Nanobody design against an alphaproteobacterial acyl-CoA thioesterase

The target is an acyl-CoA thioesterase from Alphaproteobacteria, a type of enzyme that hydrolyses acyl-CoA thioesters. The binding site consists mainly of helical surface, together with neighbouring loops and both ends of the chain shown.

Target sequence: MNGVFRGVAHPWLCDVMGHMTTRHYVAMFDDASYHFLYEVFGWTGREAAAGGLGWADVHHEIDYKAEVAAGDLLAVDAAVERVGTKSLTVRFEMRNLSKATVAAVLTSTAVCFDMSERKAAAIPDDWRKAAEAALKRA

Starting binder, a 116-residue nanobody (VHH): EVQLVESGGGQVETGGSLRLSCQASGSISSFNQTAWFRQRPGKEREFVATIFRYTGSTTYGSSVKGRFTISRDNAKSTVYLQMNSLKPEDTAVYYCYAQQYFRVSWGQGTQVTVSS

A model of the two together, with the target as the first chain:
């Protein structure tokens, strides 16, 4: 799924060397994850705040592949890597459009969480079908 | 509740083409994704193709990639599946699917039969 997030490495996101700092890679990935979950599931977080089902992050692994310079244009793509019983593993790829390079890759694991019961829950069958549509294909 | 009605199924020879249509009773632009699934004889229902609302991204099952194309027309509230280079293995009931949050709508299915 291409372009779930787009951003700019504004100078105020950068250090004195003119490179985007790590926390802003993470911030952009976090924004991308909200857009991805909305695109795939129609989930906005409001349902969880009302005591429904939600997604809770349990693991992030980030590979930083290239520096991002002030003024670079960024896009994040996303795909589901694996659908478990209660968990979803998603790969996010941050592309530097200005340089035609991959800036970073996030592998994220989230669990389906029942806010009213305050515990992990099995992914509903309808959400499982929705996730299959976003599966990475070889 | 939005109703989905498939049409365009039928019998075709190997190598032929068909175009499936899925008409929604309401606006399909309210769904975050619309898709096609199929059930081959003796098999479980399997993913065929989807189109996502915001990015317009499409994904395909590995057995149909390069041969099938999903598209949608929001003005007509219709989702299409163009099926080219059909094989006997594509014989199945094809189901339209639409999803927003926990709301899921399925069509009744349309039969596609590919003869050798």
């Amino acid at each position: 799924m291409n372009g779930v997030f787009r951003g700019v490495a504004h100078p105020w996101l950068c250090d004195v060397m003119g490179h985007m700092t790590t926390r802003h890679y993470v911030a952009m990935f976090d924004d991308a994850s909200y857009h991805f979950l909305y695109e795939v599931f129609g989930w906005t977080g409001r349902e969880a705040a009302a005591g429904g089902l939600g997604w809770a992050d349990v693991h992030h692994e980030i590979d930083y592949k290239a520096e991002v310079a002030a003024g670079d244009l960024l896009a994040v793509d996303a795909a589901v890597e694996r659908v478990g019983t209660k968990s979803l593993t998603v790969r996010f790829e941050m592309r530097n459009l200005s340089k035609a390079t991959v800036a970073a890759v996030l592998t994220s694991t989230a669990v389906c969480f029942d806010m009213s019961e305050r515990k992990a829950a099995a992914i509903p069958d309808d959400w499982r079908k929705a996730a299959e549509a976003a599966l990475k294909r070889a | 509740e939005v109703q989905l009605v498939e049409s365009g199924g039928g019998q075709v020879e190997t190598g032929g083409s068909l175009r499936l249509s899925c008409q929604a009773s309401g606006s399909i632009s309210s769904f975050n994704q619309t898709a096609w699934f199929r059930q081959r004889p003796g098999k479980e229902r399997e993913f065929v193709a989807t189109i996502f609302r915001y990015t317009g991204s499409t994904t395909y099952g590995s057995s149909v990639k390069g041969r099938f194309t999903i598209s949608r027309d929001n003005a007509k509230s219709t989702v299409y599946l163009q099926m080219n280079s059909l094989k006997p293995e594509d014989t199945a009931v094809y189901y339209c699917y639409a999803q927003q949050y926990f709301r899921v709508s399925w069509g009744q299915g349309t039969q596609v039969t590919v003869s050798s």

Numbering runs sequentially along each chain and follows no antibody scheme. All structures and binding effects here come from computation, not measurement. Each variant is built on and compared with the parent, meaning the best design so far.

Variant 1. With V104F, the nanobody is predicted to bind about as well as the parent. V104, in CDR3, rests against target D126, and phenylalanine keeps that contact while also reaching target W127. Elsewhere, binder N32 leaves target G42, binder F102 leaves target L53, and binder Y54 loses its hydrogen bond to target Y38. The gain and the losses may cancel. The parent stays.

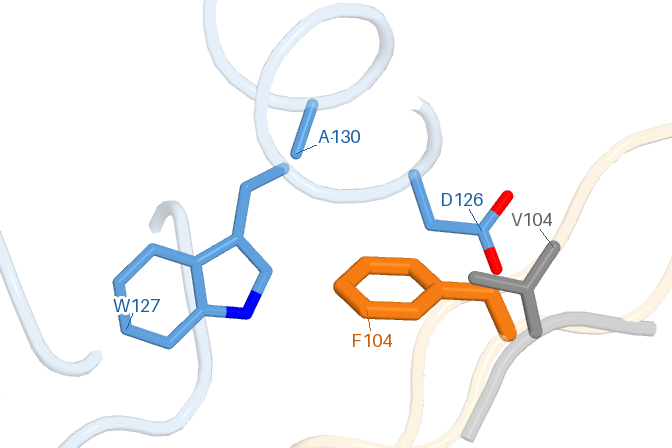
Close-up of V104F with target D126, W127 and A130, showing the old side chain in gray, the new one in orange and target residues in blue. Only one of the repeated predictions is pictured each time, with dashes for its possible hydrogen bonds; some don't hold up in repeat predictions, and the text doesn't count them.

Variant 2. Put simply, N32H+V104F is expected to make the binder stick less tightly. In the parent, N32 of CDR1 lies against target G42 and binder V104 against target D126. The variant cannot be placed reliably on the target, so its contacts are unknown. Since V104F alone is neutral on this parent, suspicion falls on N32H, whose ring may fit poorly against the target backbone. Neither change is kept.

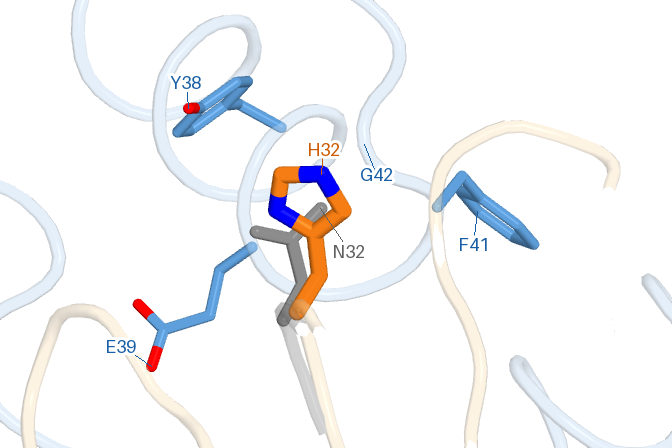
Binder change N32H with target Y38, E39, F41 and G42.

Variant 3. Judged against the parent, R53N+S57R gives diminished predicted binding. Both CDR2 residues start at the fringe of the interface, R53 grazing target Y38 and E39, and S57 grazing target M1 and N2. The pair removes a positive charge near a target glutamate and puts a long, charged side chain near the target's N-terminus. Either could hurt, but no dependable binding geometry emerges, and such light contacts do not explain the loss. The pair is dropped.

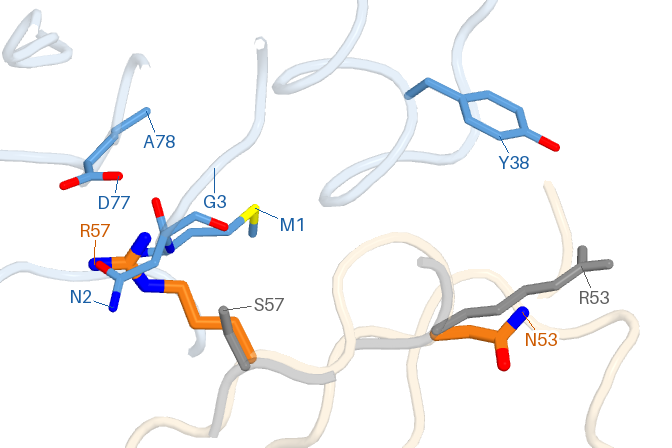
S57R and R53N, with the variant laid onto the parent's pose, alongside target M1, N2, G3, Y38, D77 and A78.

Variant 4. The predicted effect of T50P+Y97I is weaker binding. T50 in CDR2 sits against target A133, and Y97 in CDR3 against target K129, both on one helix. Proline removes a backbone hydrogen-bond donor and may distort the binder's strand, while isoleucine lacks the flat ring that can lie along a lysine side chain. The variant's placement is uncertain and the two effects cannot be separated. The parent is retained.

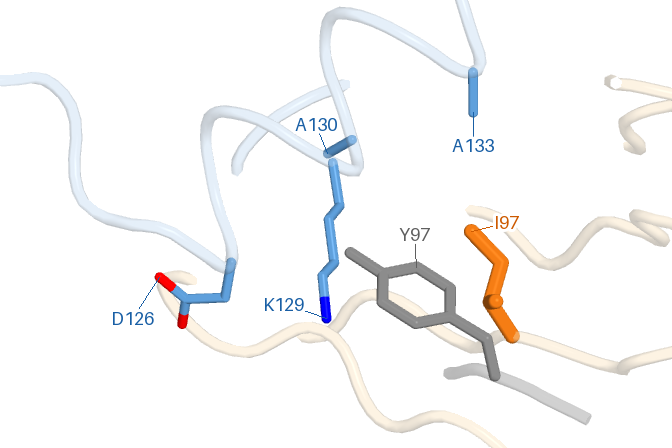
Binder change Y97I with target D126, K129, A130 and A133.

Variant 5. F52L+F102L is annotated as affinity-reducing in the prediction. F52 in CDR2 bridges separate parts of the target chain, touching M1, E39, V40 and A133, while F102 in CDR3 meets target L53 and W127. Leucine is still hydrophobic but may be too small to span the patch under binder position 52. That is tentative, since two rings go at once and the new complex is poorly defined. Neither change carries forward.

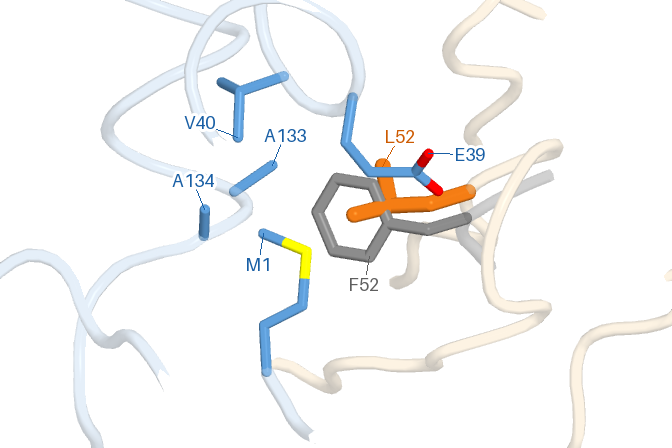
Binder change F52L with target M1, E39, V40, A133 and A134.

Variant 6. For the F102V variant, the modelled interface binds better. Valine keeps the contact with target W127 and gives up the one with target L53, and binder Y97 gains a hydrogen bond to the backbone of target A130. A large ring therefore seems unnecessary here, and a compact side chain may let CDR3 settle more comfortably against the helix. F102V is carried forward in the new parent.

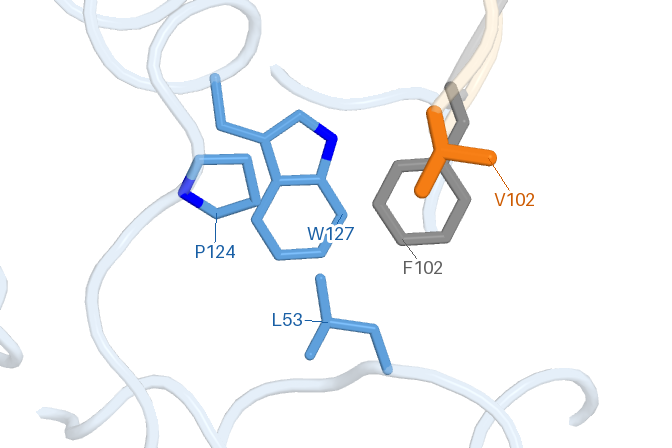
Binder change F102V with target L53, P124 and W127.

Variant 7. In short, Y97F+Y101G is predicted to make the binder hold the target more tightly. Binder position 97 loses its hydrogen bonds to the backbone of target D126 and A130, but its ring now lies on target A130 as well as K129. In CDR3, Y101 had touched target E47 and W127 and hydrogen-bonded with target F41, L53 and W127, whereas glycine only brushes target F41 and G42. The other loops adjust too. Binder N32 trades hydrogen bonds to the backbone of target E39 and V40 for one to that of Y38. Binder T55 and S57 reach target V4 and M1 respectively, and binder Y54 stops packing against target Y38. Removing bulk may let the whole nanobody reseat, though neither change can be credited alone. Both join the parent.

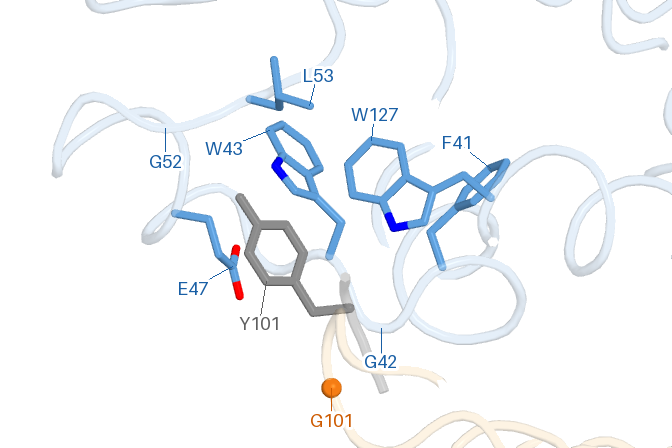
Binder change Y101G with target F41, G42, W43, E47, G52, L53 and W127.

Variant 8. Compared with the parent, T50I gives greatly diminished predicted binding. Binder T50 touches target A133, and with isoleucine there the nanobody finds no convincing position on the target. Both side chains are beta-branched, but isoleucine is larger and has no hydroxyl. The inference is that this spot is tightly fitted to threonine, so extra hydrophobic bulk does not help even opposite an alanine. T50 stays.

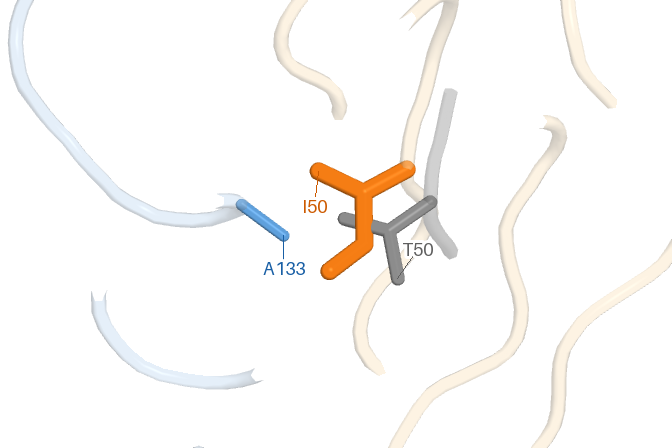
Binder change T50I with target A133.

Variant 9. The expected effect of Q33E+G101P is that binding gets much weaker. Q33 in CDR1 hydrogen-bonds to the backbone of target V40 and A130, linking two helices, while binder G101 only skims target F41 and G42. Charged glutamate cannot donate hydrogen bonds to backbone carbonyls as glutamine can, and proline restricts a loop that glycine leaves flexible. Either might be responsible, and there is no trustworthy model of the complex to decide between them. Both are discarded.

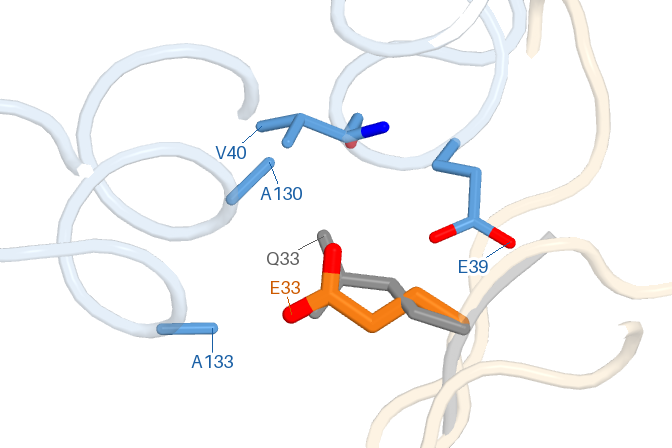
Q33E, with the variant laid onto the parent's pose, alongside target E39, V40, A130 and A133.

Variant 10. The computed annotation for Q33N+V104I is strongly affinity-reducing. Binder N33 still bonds to the backbone of target V40 but no longer to A130, while binder I104 touches target D126 just as valine does. Binder Q99 gains a bond to the backbone of target V40, but binder N32 and V102 lose their packing on target G42 and W43 respectively, and binder R53 loses its bond to target Y38. Asparagine, one methylene shorter than glutamine, plausibly cannot bridge the helices, although V104I may contribute. The parent stands.

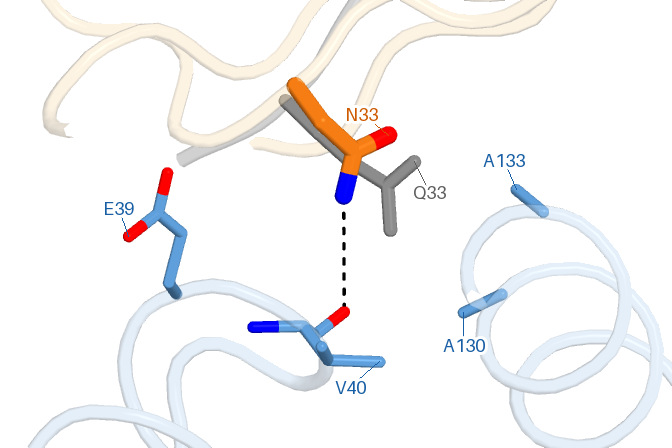
Binder change Q33N with target E39, V40, A130 and A133.

Variant 11. For N32R+T50D, the interface is predicted to bind far worse. In the parent, binder N32 bonds to the backbone of target Y38 and touches G42, and binder T50 meets target A133. Arginine may be too long for so close an approach, and aspartate would put a charge against a nonpolar methyl group. The variant has no reliable bound arrangement, so both ideas remain guesses. Neither change is kept.

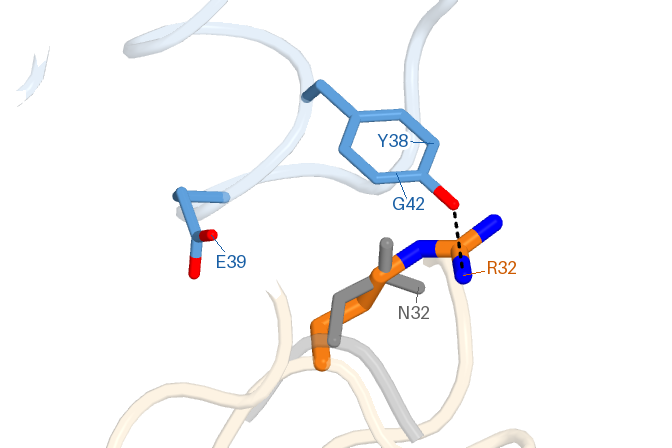
Binder change N32R with target Y38, E39 and G42.

Variant 12. Put simply, N32I+F97L makes the modelled binder stick much less tightly. Isoleucine touches target Y38 and E39, but loses asparagine's hydrogen bond to the Y38 backbone and its contact with target G42. Leucine hardly reaches target K129, where phenylalanine covers both K129 and A130. A polar anchor and a packing surface go together, and either loss could matter. The parent is unchanged.

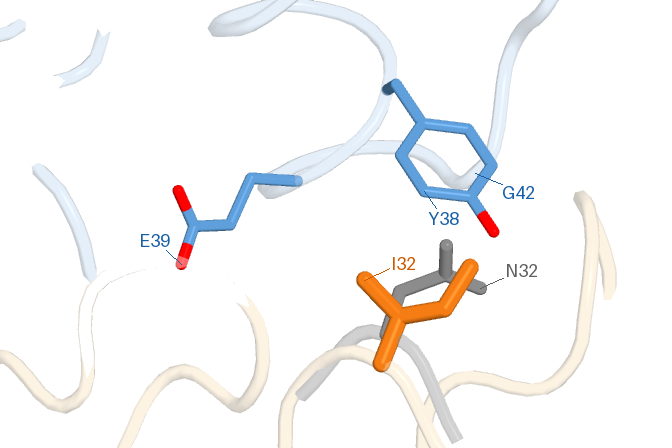
Binder change N32I with target Y38, E39 and G42.

Variant 13. Judged against the parent, Q99V+V104F confers improved predicted binding. In CDR3, V99 still touches target F41 but lacks glutamine's hydrogen bond to that residue's backbone. Binder F104 adds target W127 to its contact with D126, while binder R53 loses its bond to target Y38. Nonpolar packing on the target's aromatic residues may outweigh the lost bonds. V104F is neutral in the starting design, so the gain could come from Q99V, from the pairing, or from F104 suiting the altered loop. Both changes enter the parent.

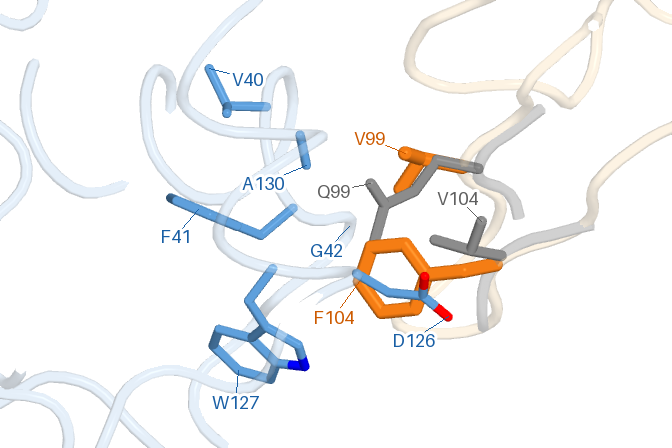
Binder changes Q99V and V104F with target V40, F41, G42, D126, W127 and A130.

Variant 14. The computed effect of Q33N+V102F is much weaker binding. Binder N33 bonds to the backbone of target E39 and V40, again losing the link to A130. Binder F102 touches target E47 but not W43, where valine touches both. Binder N32 and T55 gain contacts with target Y38 and M1 respectively, while binder F52 leaves target A133, suggesting a tilt away from that helix. Earlier variants cast doubt on both changes, and neither is adopted.

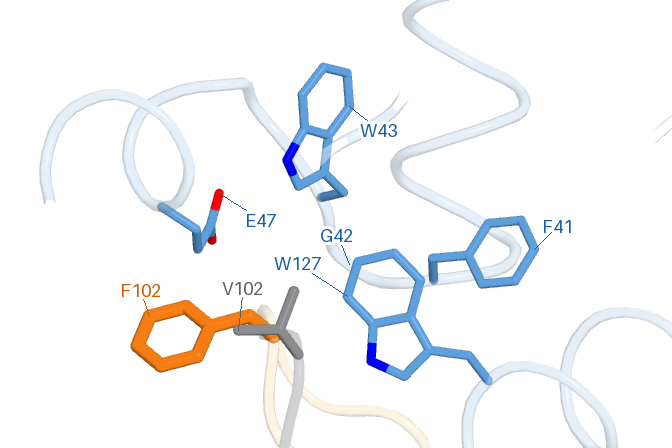
Binder change V102F with target F41, G42, W43, E47 and W127.

Variant 15. S57A+G101V is predicted to be strongly affinity-reducing. Binder S57 now touches target M1 and hydrogen-bonds to the backbone of target N2, a bond alanine's side chain cannot make. Binder G101 lies just within reach of target G42, where valine could crowd the surface or alter the loop's shape. The variant's position on the target is unresolved, as is each change's share of the loss. The parent stays.

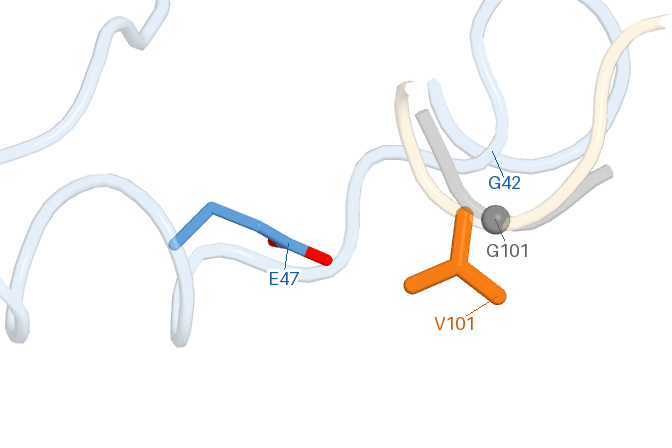
Binder change G101V with target G42 and E47.

Variant 16. For the V102S variant, the interface is expected to bind much as before. Valine rests on target W43 and E47. Serine keeps the E47 contact, leaves W43, and hydrogen-bonds to the backbone of target G42 through both its side chain and its own backbone. Polar contacts appear to make up for the lost packing, suggesting that small size matters more here than hydrophobicity. The parent keeps V102.

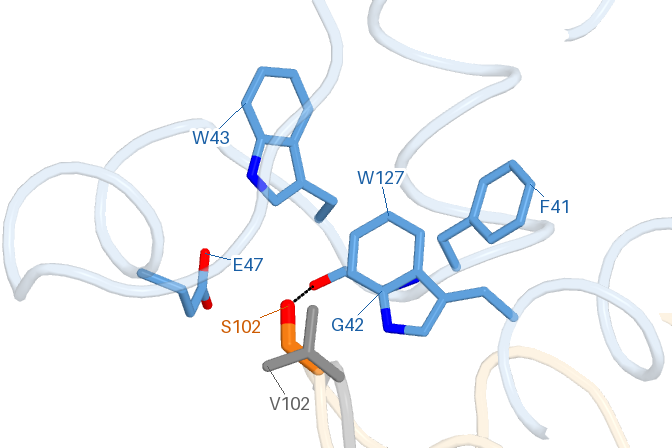
Binder change V102S with target F41, G42, W43, E47 and W127.

The best design overall is variant 13, which carries Y97F+Q99V+Y101G+F102V+V104F, all in CDR3. It is predicted to bind far better than the starting nanobody, with moderate confidence in the modelled interface.

Final sequence: EVQLVESGGGQVETGGSLRLSCQASGSISSFNQTAWFRQRPGKEREFVATIFRYTGSTTYGSSVKGRFTISRDNAKSTVYLQMNSLKPEDTAVYYCFAVQGVRFSWGQGTQVTVSS

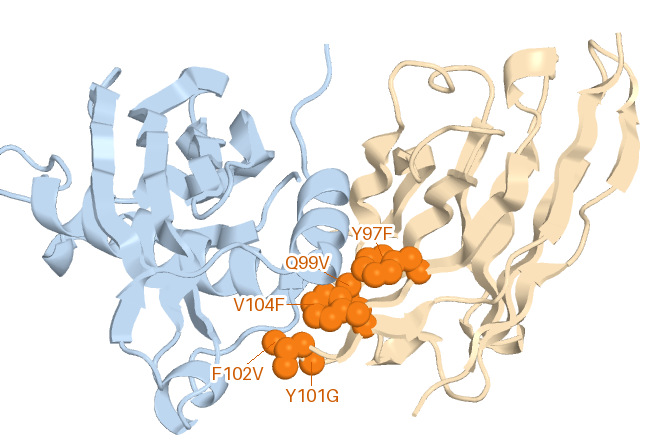
The whole final complex, with the target in pale blue, the binder in pale orange and the side chains that differ from the start as orange spheres.

The predictions favor a binder that spans both the target's Y38 to F41 segment and its D126 to A134 helix. In CDR1 this means neutral amides that bond to the target backbone: N32, and a Q33 long enough to reach both helices. In CDR2 they favor threonine at 50 against target A133, an aromatic F52 across the two segments, and a small, hydrogen-bonding S57 by the target's N-terminus. Of these, only position 50 is tested alone. Binder Y54, T55 and T59 add hydrogen bonds, and framework F37, F47 and W106 lie along the D126 to A134 helix, though none of them is varied.

In CDR3, the favored pattern is phenylalanine at 97 over target K129 and A130, valine at 99 against target F41, glycine at 101, a compact valine or serine at 102, and phenylalanine at 104 beside target D126 and W127. The clearest things to avoid are extra bulk at binder position 50 and a large ring at 102. Paired changes also argue, less directly, against proline or charge at 50, larger or nonpolar residues at 32, a shorter or acidic residue at 33, aliphatic replacements for the rings at 52 and 97, and proline or valine at 101.